Biochemist: What is the target?

Structural biologist: A tetratricopeptide repeat protein from Limnospira, possibly just one domain of it. The site is a mostly helical surface with an adjoining loop, and the design is an 82-residue minibinder. All structures and binding effects here are computed, not measured.

Biochemist: These are the starting sequences.

Target: LNSIGGVYRQIGQPQEALTYFQQALSITREVSDRAGEATTLNSIGGVYRDIGQPQEALTYYQQALPIRREVSDRAGEATTLNNIGVVYSNIGQPQEALKYYQQALPI

Binder: SVAKKAEKALDELDDDDDSVEISIEKAEKILDLVQKELKDKGLPALDEKFVKNVKASVKENDKDAIKFILRLLYKLAKKYGL

Predicted starting complex, target first:
Amino acid sequence: LNSIGGVYRQIGQPQEALTYFQQALSITREVSDRAGEATTLNSIGGVYRDIGQPQEALTYYQQALPIRREVSDRAGEATTLNNIGVVYSNIGQPQEALKYYQQALPI
Amino acid sequence: SVAKKAEKALDELDDDDDSVEISIEKAEKILDLVQKELKDKGLPALDEKFVKNVKASVKENDKDAIKFILRLLYKLAKKYGL
């Protein structure tokens, strides 16, 4: 999913992306848009992954995952699971990554 | 209403041959209308940096990004009766 903040990620402006996503996150909560909240949290995780901050990335992905399950967004759930797996693989924890990849496979 | 304009724009974007450019223009107009209505009614206005960032992002012609913002504007307009 390309989101509005995805533009700032693509052009290497991660702080602008985070600023945008945090504002979007606040609005999704204000209007009780759970699906939008999860999408935004997943995107924030992606920015932190891009800038080499894997623990922050995991924190946001882990927040998005239960929301996507709550709203029955199977495709979104698979995306977030895969993203978590990529972070663990990147930080040299392939067995942990496999756990998340395996959860994404039947989706 | 602004909510109805947002809903119509979402419907038009859903399955359309060449409508991304038209949907960009509509998304920017709806954003401006929401911001004007919030200010006119004394409601919490959108951050001007957020408005600028939305406009920059929709110009990338990403259908999913445009859908996300239109849905967000729709729900905001619904919440405040715009």

How do they meet?

Structural biologist: Mainly through the binder's helices 3 and 4. They cover a largely hydrophobic stretch of the target that includes Tyr20, Ala24, Ile27 and Val31, with the acidic Glu30 and Asp33 nearby.

Biochemist: What does p.Asp47Gln/p.Phe50Met/p.Arg71Thr do to the binder?

Structural biologist: Predicted binding is greatly reduced, and the mutant cannot be placed reliably. Originally, loop residue Asp47 hydrogen-bonds to the target's Gln23, Phe50 in helix 3 lies against Tyr20, Gln23, Ala24 and Ile27, and Arg71 in helix 4 forms a salt bridge with Asp33. Losing the ring or the charge could be costly, but the effects cannot be separated.

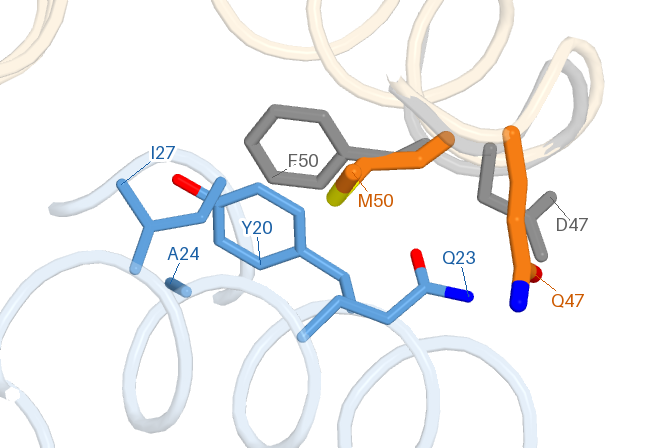
The p.Phe50Met and p.Asp47Gln mutations, overlaid on the earlier pose near target Tyr20, Gln23, Ala24 and Ile27, with old side chains gray, new ones orange and target residues blue. The close-ups each come from a single predicted structure, whose polar contacts are dashed; the text follows the consensus of the predictions, so the two can differ.

Biochemist: And p.Glu60Gln, in helix 3?

Structural biologist: Predicted binding is improved. Glu60 has no lasting contact with the target, whereas Gln60 rests against its Gln10. A neutral amide is probably easier to bring into an interface than a carboxylate. This becomes the best design so far, and we build on it.

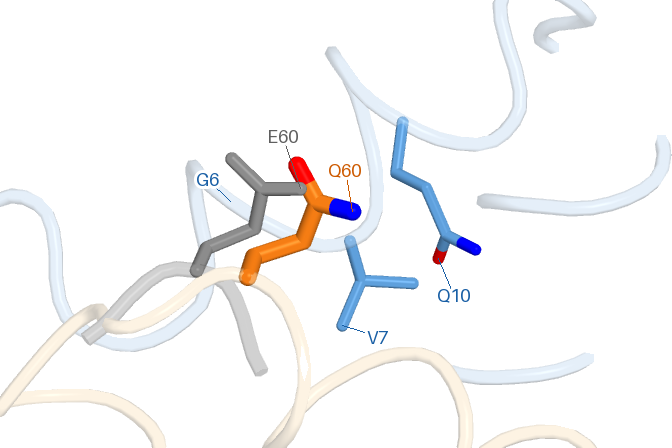
The p.Glu60Gln mutation beside target Gly6, Val7 and Gln10.

Biochemist: What about p.Leu46Arg/p.Phe50Tyr/p.Lys75Met?

Structural biologist: It is a much poorer predicted binder, with no dependable binding mode. Loop residue Leu46 only grazes the target's Ile27, but Lys75 in helix 4 contacts Val31 and pairs with Asp33. Methionine cannot keep that salt bridge, while tyrosine adds a hydroxyl to Phe50's largely nonpolar setting. Any of the three could be responsible.

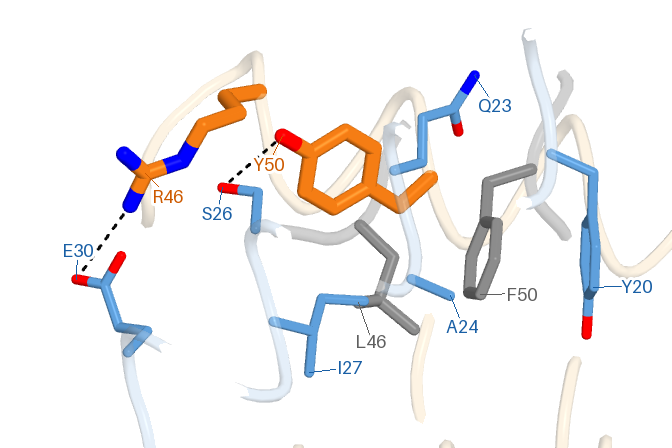
The p.Phe50Tyr and p.Leu46Arg mutations near target Tyr20, Gln23, Ile27 and Glu30.

Biochemist: How does p.Asn53Gly/p.Asp62Trp/p.Leu72Tyr fare?

Structural biologist: The predicted effect is strongly negative, leaving the complex uncertain. Before the change, Asn53 touches the target's Tyr20, loop residue Asp62 brushes Gly6, and Leu72 sits against Ile27 and Thr28. Glycine may loosen helix 3, and either new ring may crowd the interface.

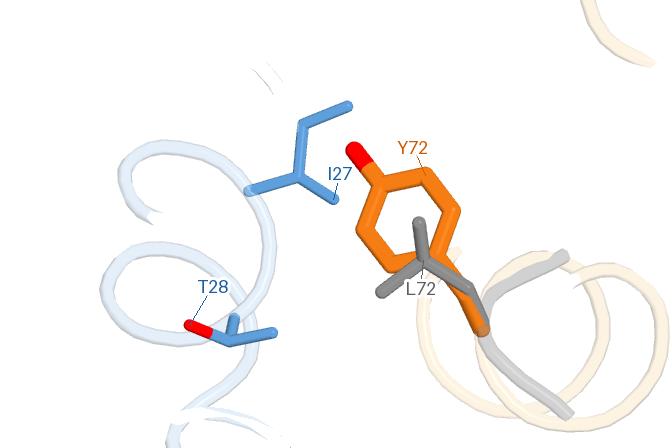
The p.Leu72Tyr mutation, superimposed on the earlier pose by target Ile27 and Thr28.

Biochemist: Within helix 3, what comes of p.Phe50Leu/p.Val54Met/p.Ser57Trp?

Structural biologist: Predicted binding is sharply reduced, and no trustworthy pose emerges. Phe50 gives up its ring, while larger residues replace Val54, at the edge of the target's Tyr20, and Ser57, against Val7. The helix may no longer match the surface, though no single mutation can be blamed.

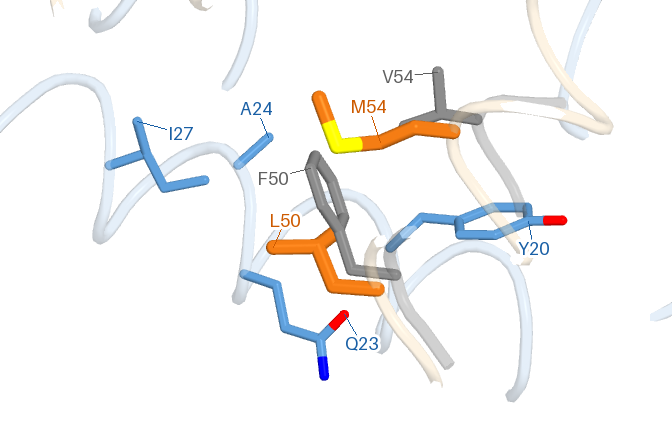
The p.Phe50Leu and p.Val54Met mutations with target Tyr20, Gln23, Ala24 and Ile27.

Biochemist: And p.Lys75Tyr alone?

Structural biologist: That is predicted to be very harmful, and the binder's position becomes doubtful. Lysine offers a flexible hydrocarbon stem to the target's Val31 and a positive tip to Asp33. A rigid, neutral ring presumably cannot do both jobs.

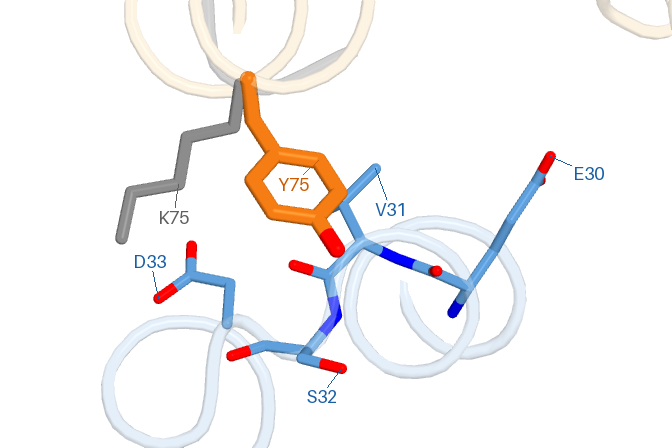
The p.Lys75Tyr mutation, laid over the earlier pose near target Val31 and Asp33.

Biochemist: What does p.Val54Leu do?

Structural biologist: It gives a poorer predicted binder. Leu54 presses against the target's Tyr20, which valine only skims, so more contact is not automatically better. The contacts do not explain the loss, though space here may be tight.

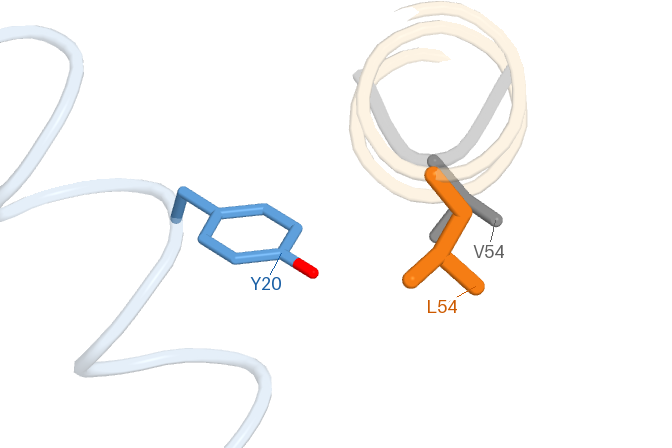
The p.Val54Leu mutation next to target Tyr20.

Biochemist: And p.Lys79Ile, near the end of helix 4?

Structural biologist: Predicted binding is greatly reduced. Lys79 touches the target's Glu30 and Val31 and hydrogen-bonds to the Glu30 backbone. Isoleucine keeps only Val31, and a new contact between binder Leu76 and target Ile27 does not compensate. A long, polar-tipped residue seems better suited to this acidic edge.

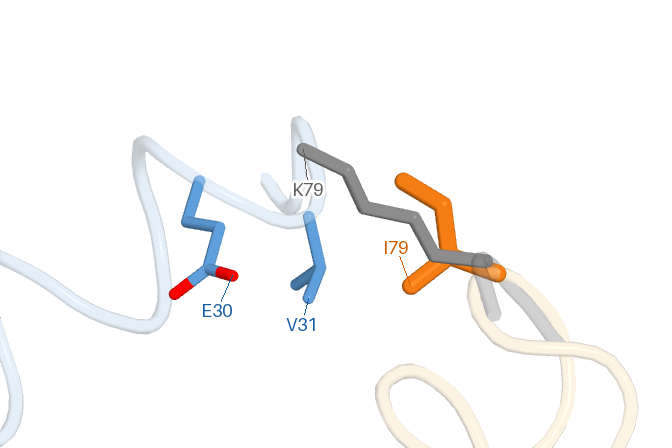
The p.Lys79Ile mutation beside target Glu30 and Val31.

Biochemist: What happens with p.Leu72Phe?

Structural biologist: The predicted effect is strongly negative, with no credible docking arrangement. Phenylalanine is hydrophobic too, so leucine's fit against the target's Ile27 and Thr28 probably depends on shape. The earlier tyrosine mutant is consistent with little room for a ring.

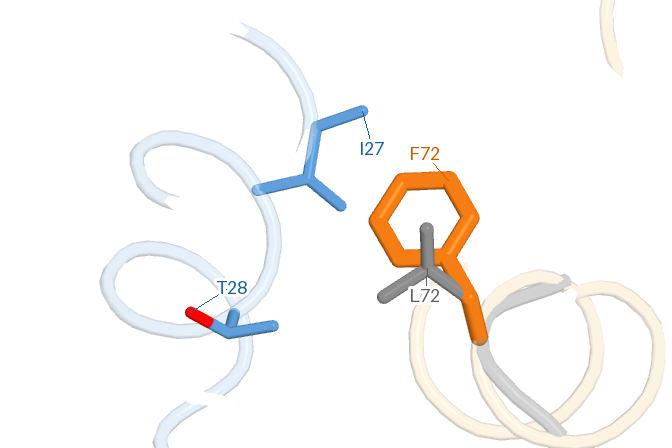
The p.Leu72Phe mutation, overlaid on the earlier pose at target Ile27 and Thr28.

Biochemist: How about p.Tyr80Lys, also in helix 4?

Structural biologist: This is a better predicted binder. Tyr80 leans on the target's Glu30 and hydrogen-bonds to it, while Lys80 forms a salt bridge with it. Matching the charge plausibly explains the gain. Lys80 joins Gln60 in the best design so far.

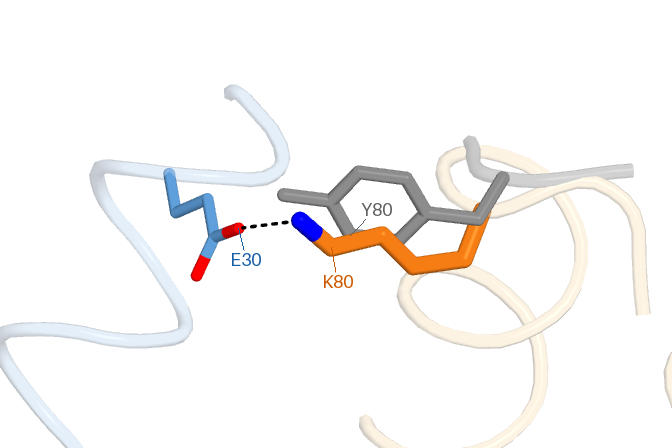
The p.Tyr80Lys mutation with target Glu30.

Biochemist: What is the result of p.Lys36Gln/p.Ser57Arg/p.Ile69Leu?

Structural biologist: Predicted binding is much reduced. Position 36, in helix 2, makes no persistent target contact either way. Ser57 lightly touches the target's Ser3, Ile4, Val7 and Tyr20, whereas Arg57 reaches Tyr8, Ile11, Glu16 and Ala17 and hydrogen-bonds to the Gln13 backbone. Meanwhile, binder Asn53 loses Tyr20, as does position 69 in helix 4, which only grazed it. Drawing away from Tyr20 may outweigh the new contacts.

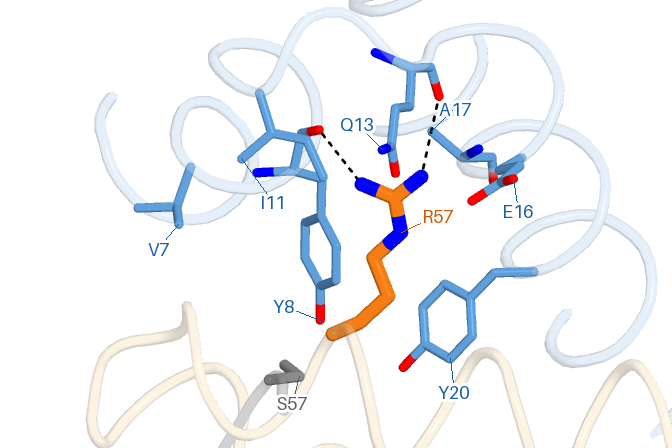
The p.Ser57Arg mutation among target Tyr8, Ile11, Gln13, Glu16, Ala17 and Tyr20.

Biochemist: And p.Phe68Trp, in helix 4?

Structural biologist: It is predicted to be very harmful. Phe68 nestles against the target's Ile4, Gly36 and Thr39. Tryptophan retains only Ile4, and binder Leu72 loses touch with Thr28. The larger ring probably cannot settle into the same space.

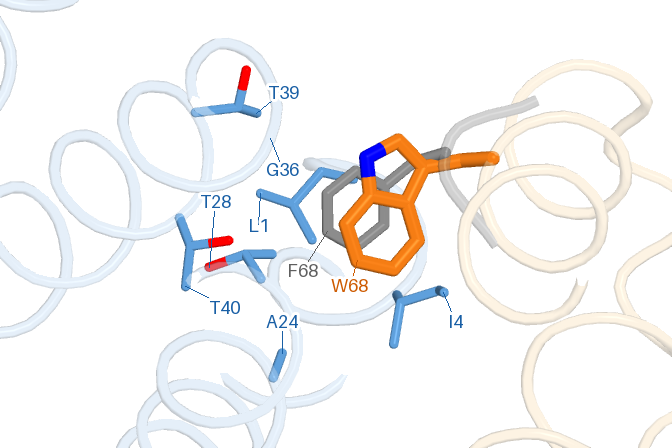
The p.Phe68Trp mutation near target Ile4, Thr28, Gly36 and Thr39.

Biochemist: What about p.Ala65Thr/p.Phe68Asn/p.Leu76Met along that helix?

Structural biologist: The mutant is a far poorer predicted binder and has no well-defined pose. Ala65 normally meets the target's Ser3, and Leu76 meets Val31. Replacing Phe68 with a small polar residue is a likely cause, but it is not isolated here.

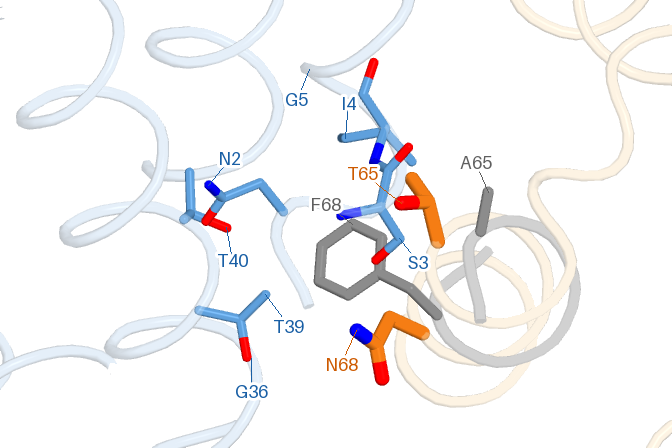
The p.Phe68Asn and p.Ala65Thr mutations, superimposed on the earlier pose near target Ser3, Ile4, Gly36 and Thr39.

Biochemist: Does p.Asn53Leu make a difference?

Structural biologist: Predicted binding is essentially unchanged. Asn53 touches the target's Tyr8 and Tyr20, and leucine keeps just Tyr20. Elsewhere, binder Asp47 gains contact with Gln23, and Leu72 with Ala24, so the changes may cancel. The best design so far keeps its asparagine.

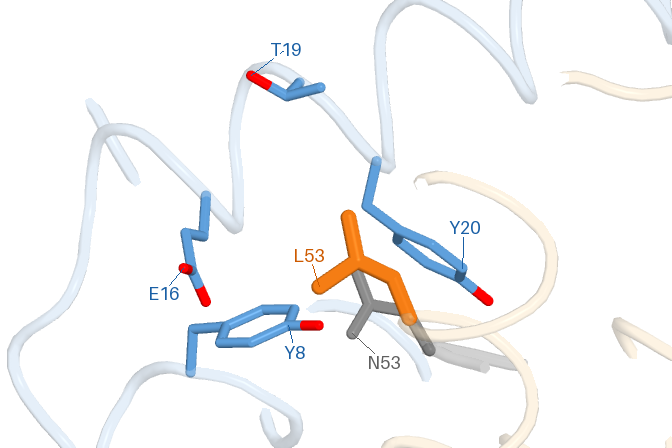
The p.Asn53Leu mutation by target Tyr8 and Tyr20.

Biochemist: And p.Phe68Met?

Structural biologist: Its predicted effect is strongly negative, and the pose becomes unreliable. Flexible methionine presumably cannot reproduce the flat surface that Phe68 presents to the target's Ile4, Gly36 and Thr39. Taken with tryptophan, this suggests both size and shape matter.

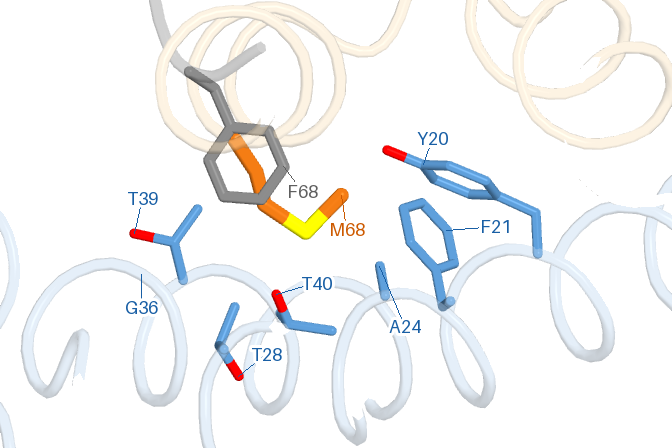
The p.Phe68Met mutation with target Tyr20, Phe21, Gly36 and Thr39.

Biochemist: What does p.Val54Ala/p.Ser57Arg/p.Ile69Leu give?

Structural biologist: Predicted binding is improved, and all three mutations enter the best design so far. Ala54 sits against the target's Tyr20 more fully than valine, Arg57 lies on Tyr20 and Phe21, and Leu69, like isoleucine, just brushes Tyr20. Binder Phe68 gains Tyr20 and Phe21, and Lys49 gains Thr19. In exchange, Leu72 loses Thr28, and Lys75 and Leu76 lose Val31.

Biochemist: Two of those mutations appear in an earlier mutant. What differs?

Structural biologist: That one has Gln36 and Val54, and this one has Lys36 and Ala54. Alanine may let helix 3 approach more closely and give arginine a different landing place, but no mutant tests it alone.

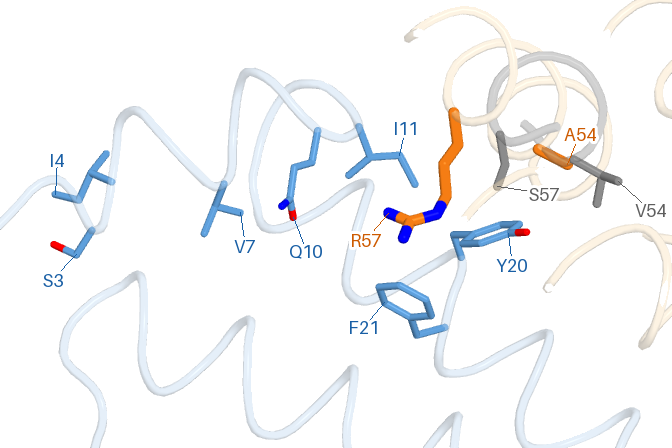
The p.Ser57Arg and p.Val54Ala mutations near target Val7, Tyr20 and Phe21.

Biochemist: How does p.Phe50His/p.Phe68Tyr/p.Leu69Phe compare?

Structural biologist: Predicted binding is greatly reduced, with no convincing placement. Phe50 still covers the target's Tyr20, Gln23, Ala24 and Ile27, and Phe68 now meets Tyr20, Phe21, Ala24, Thr39 and Thr40. Both become more polar, while position 69 grows beside Tyr20. Polarity, crowding or both could be at fault.

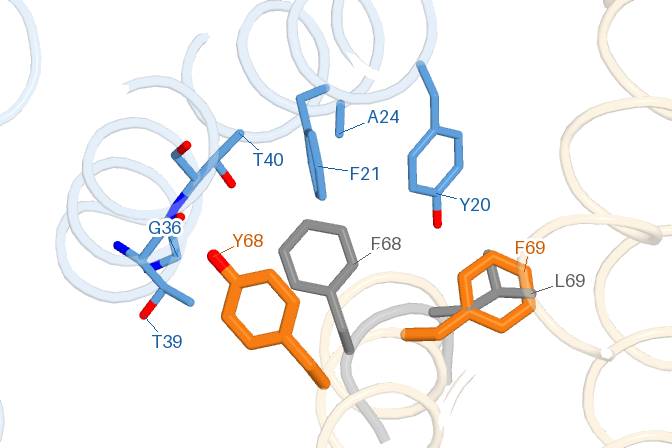
The p.Phe68Tyr and p.Leu69Phe mutations, laid over the earlier pose near target Tyr20, Phe21, Ala24 and Thr39.

Biochemist: And p.Ala54Lys?

Structural biologist: It is predicted to be very harmful, and the binding mode is left unresolved. Ala54 lies directly against the target's Tyr20, where a long, charged side chain probably has no room. That agrees with the leucine result.

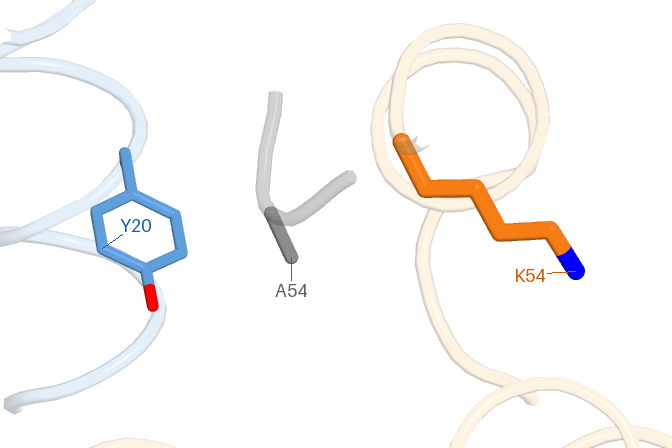
The p.Ala54Lys mutation, overlaid on the earlier pose beside target Tyr20.

Biochemist: Which design is best overall?

Structural biologist: The one carrying p.Val54Ala/p.Ser57Arg/p.Glu60Gln/p.Ile69Leu/p.Tyr80Lys. It is a far better predicted binder than the starting design, and its interface is modelled with confidence.

Final binder: SVAKKAEKALDELDDDDDSVEISIEKAEKILDLVQKELKDKGLPALDEKFVKNAKARVKQNDKDAIKFLLRLLYKLAKKKGL

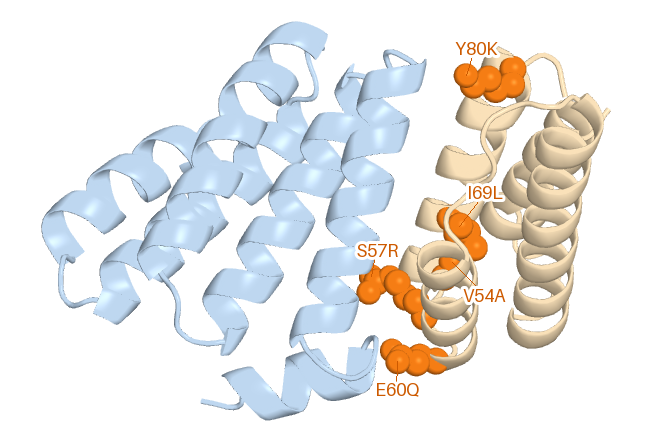
The whole final complex, with the target pale blue, the binder pale orange and side chains that differ from the start as orange spheres.

Biochemist: So what does this target want from a binder?

Structural biologist: The predictions favor a close hydrophobic fit around the target's Tyr20, Phe21, Ala24 and Ile27. Binder Phe50 and Phe68 supply the rings, although Phe50 is only ever changed alongside other residues. Leu72 and Leu76 add aliphatic contact. Small Ala54 suits Tyr20 in combination with Arg57 and Leu69, while position 53 accepts asparagine or leucine. Neutral Gln60 is preferred to glutamate, though its Gln10 contact is absent from the final model.

At the acidic edge, they favor long, positive side chains: binder Lys80 paired with target Glu30, Arg71 paired with Asp33, Lys75 beside Asp33, and Lys79 against Val31. They argue against bulk at position 54, rings at 72, larger or more flexible replacements for Phe68, and trading Lys75 or Lys79 for neutral, more hydrophobic residues.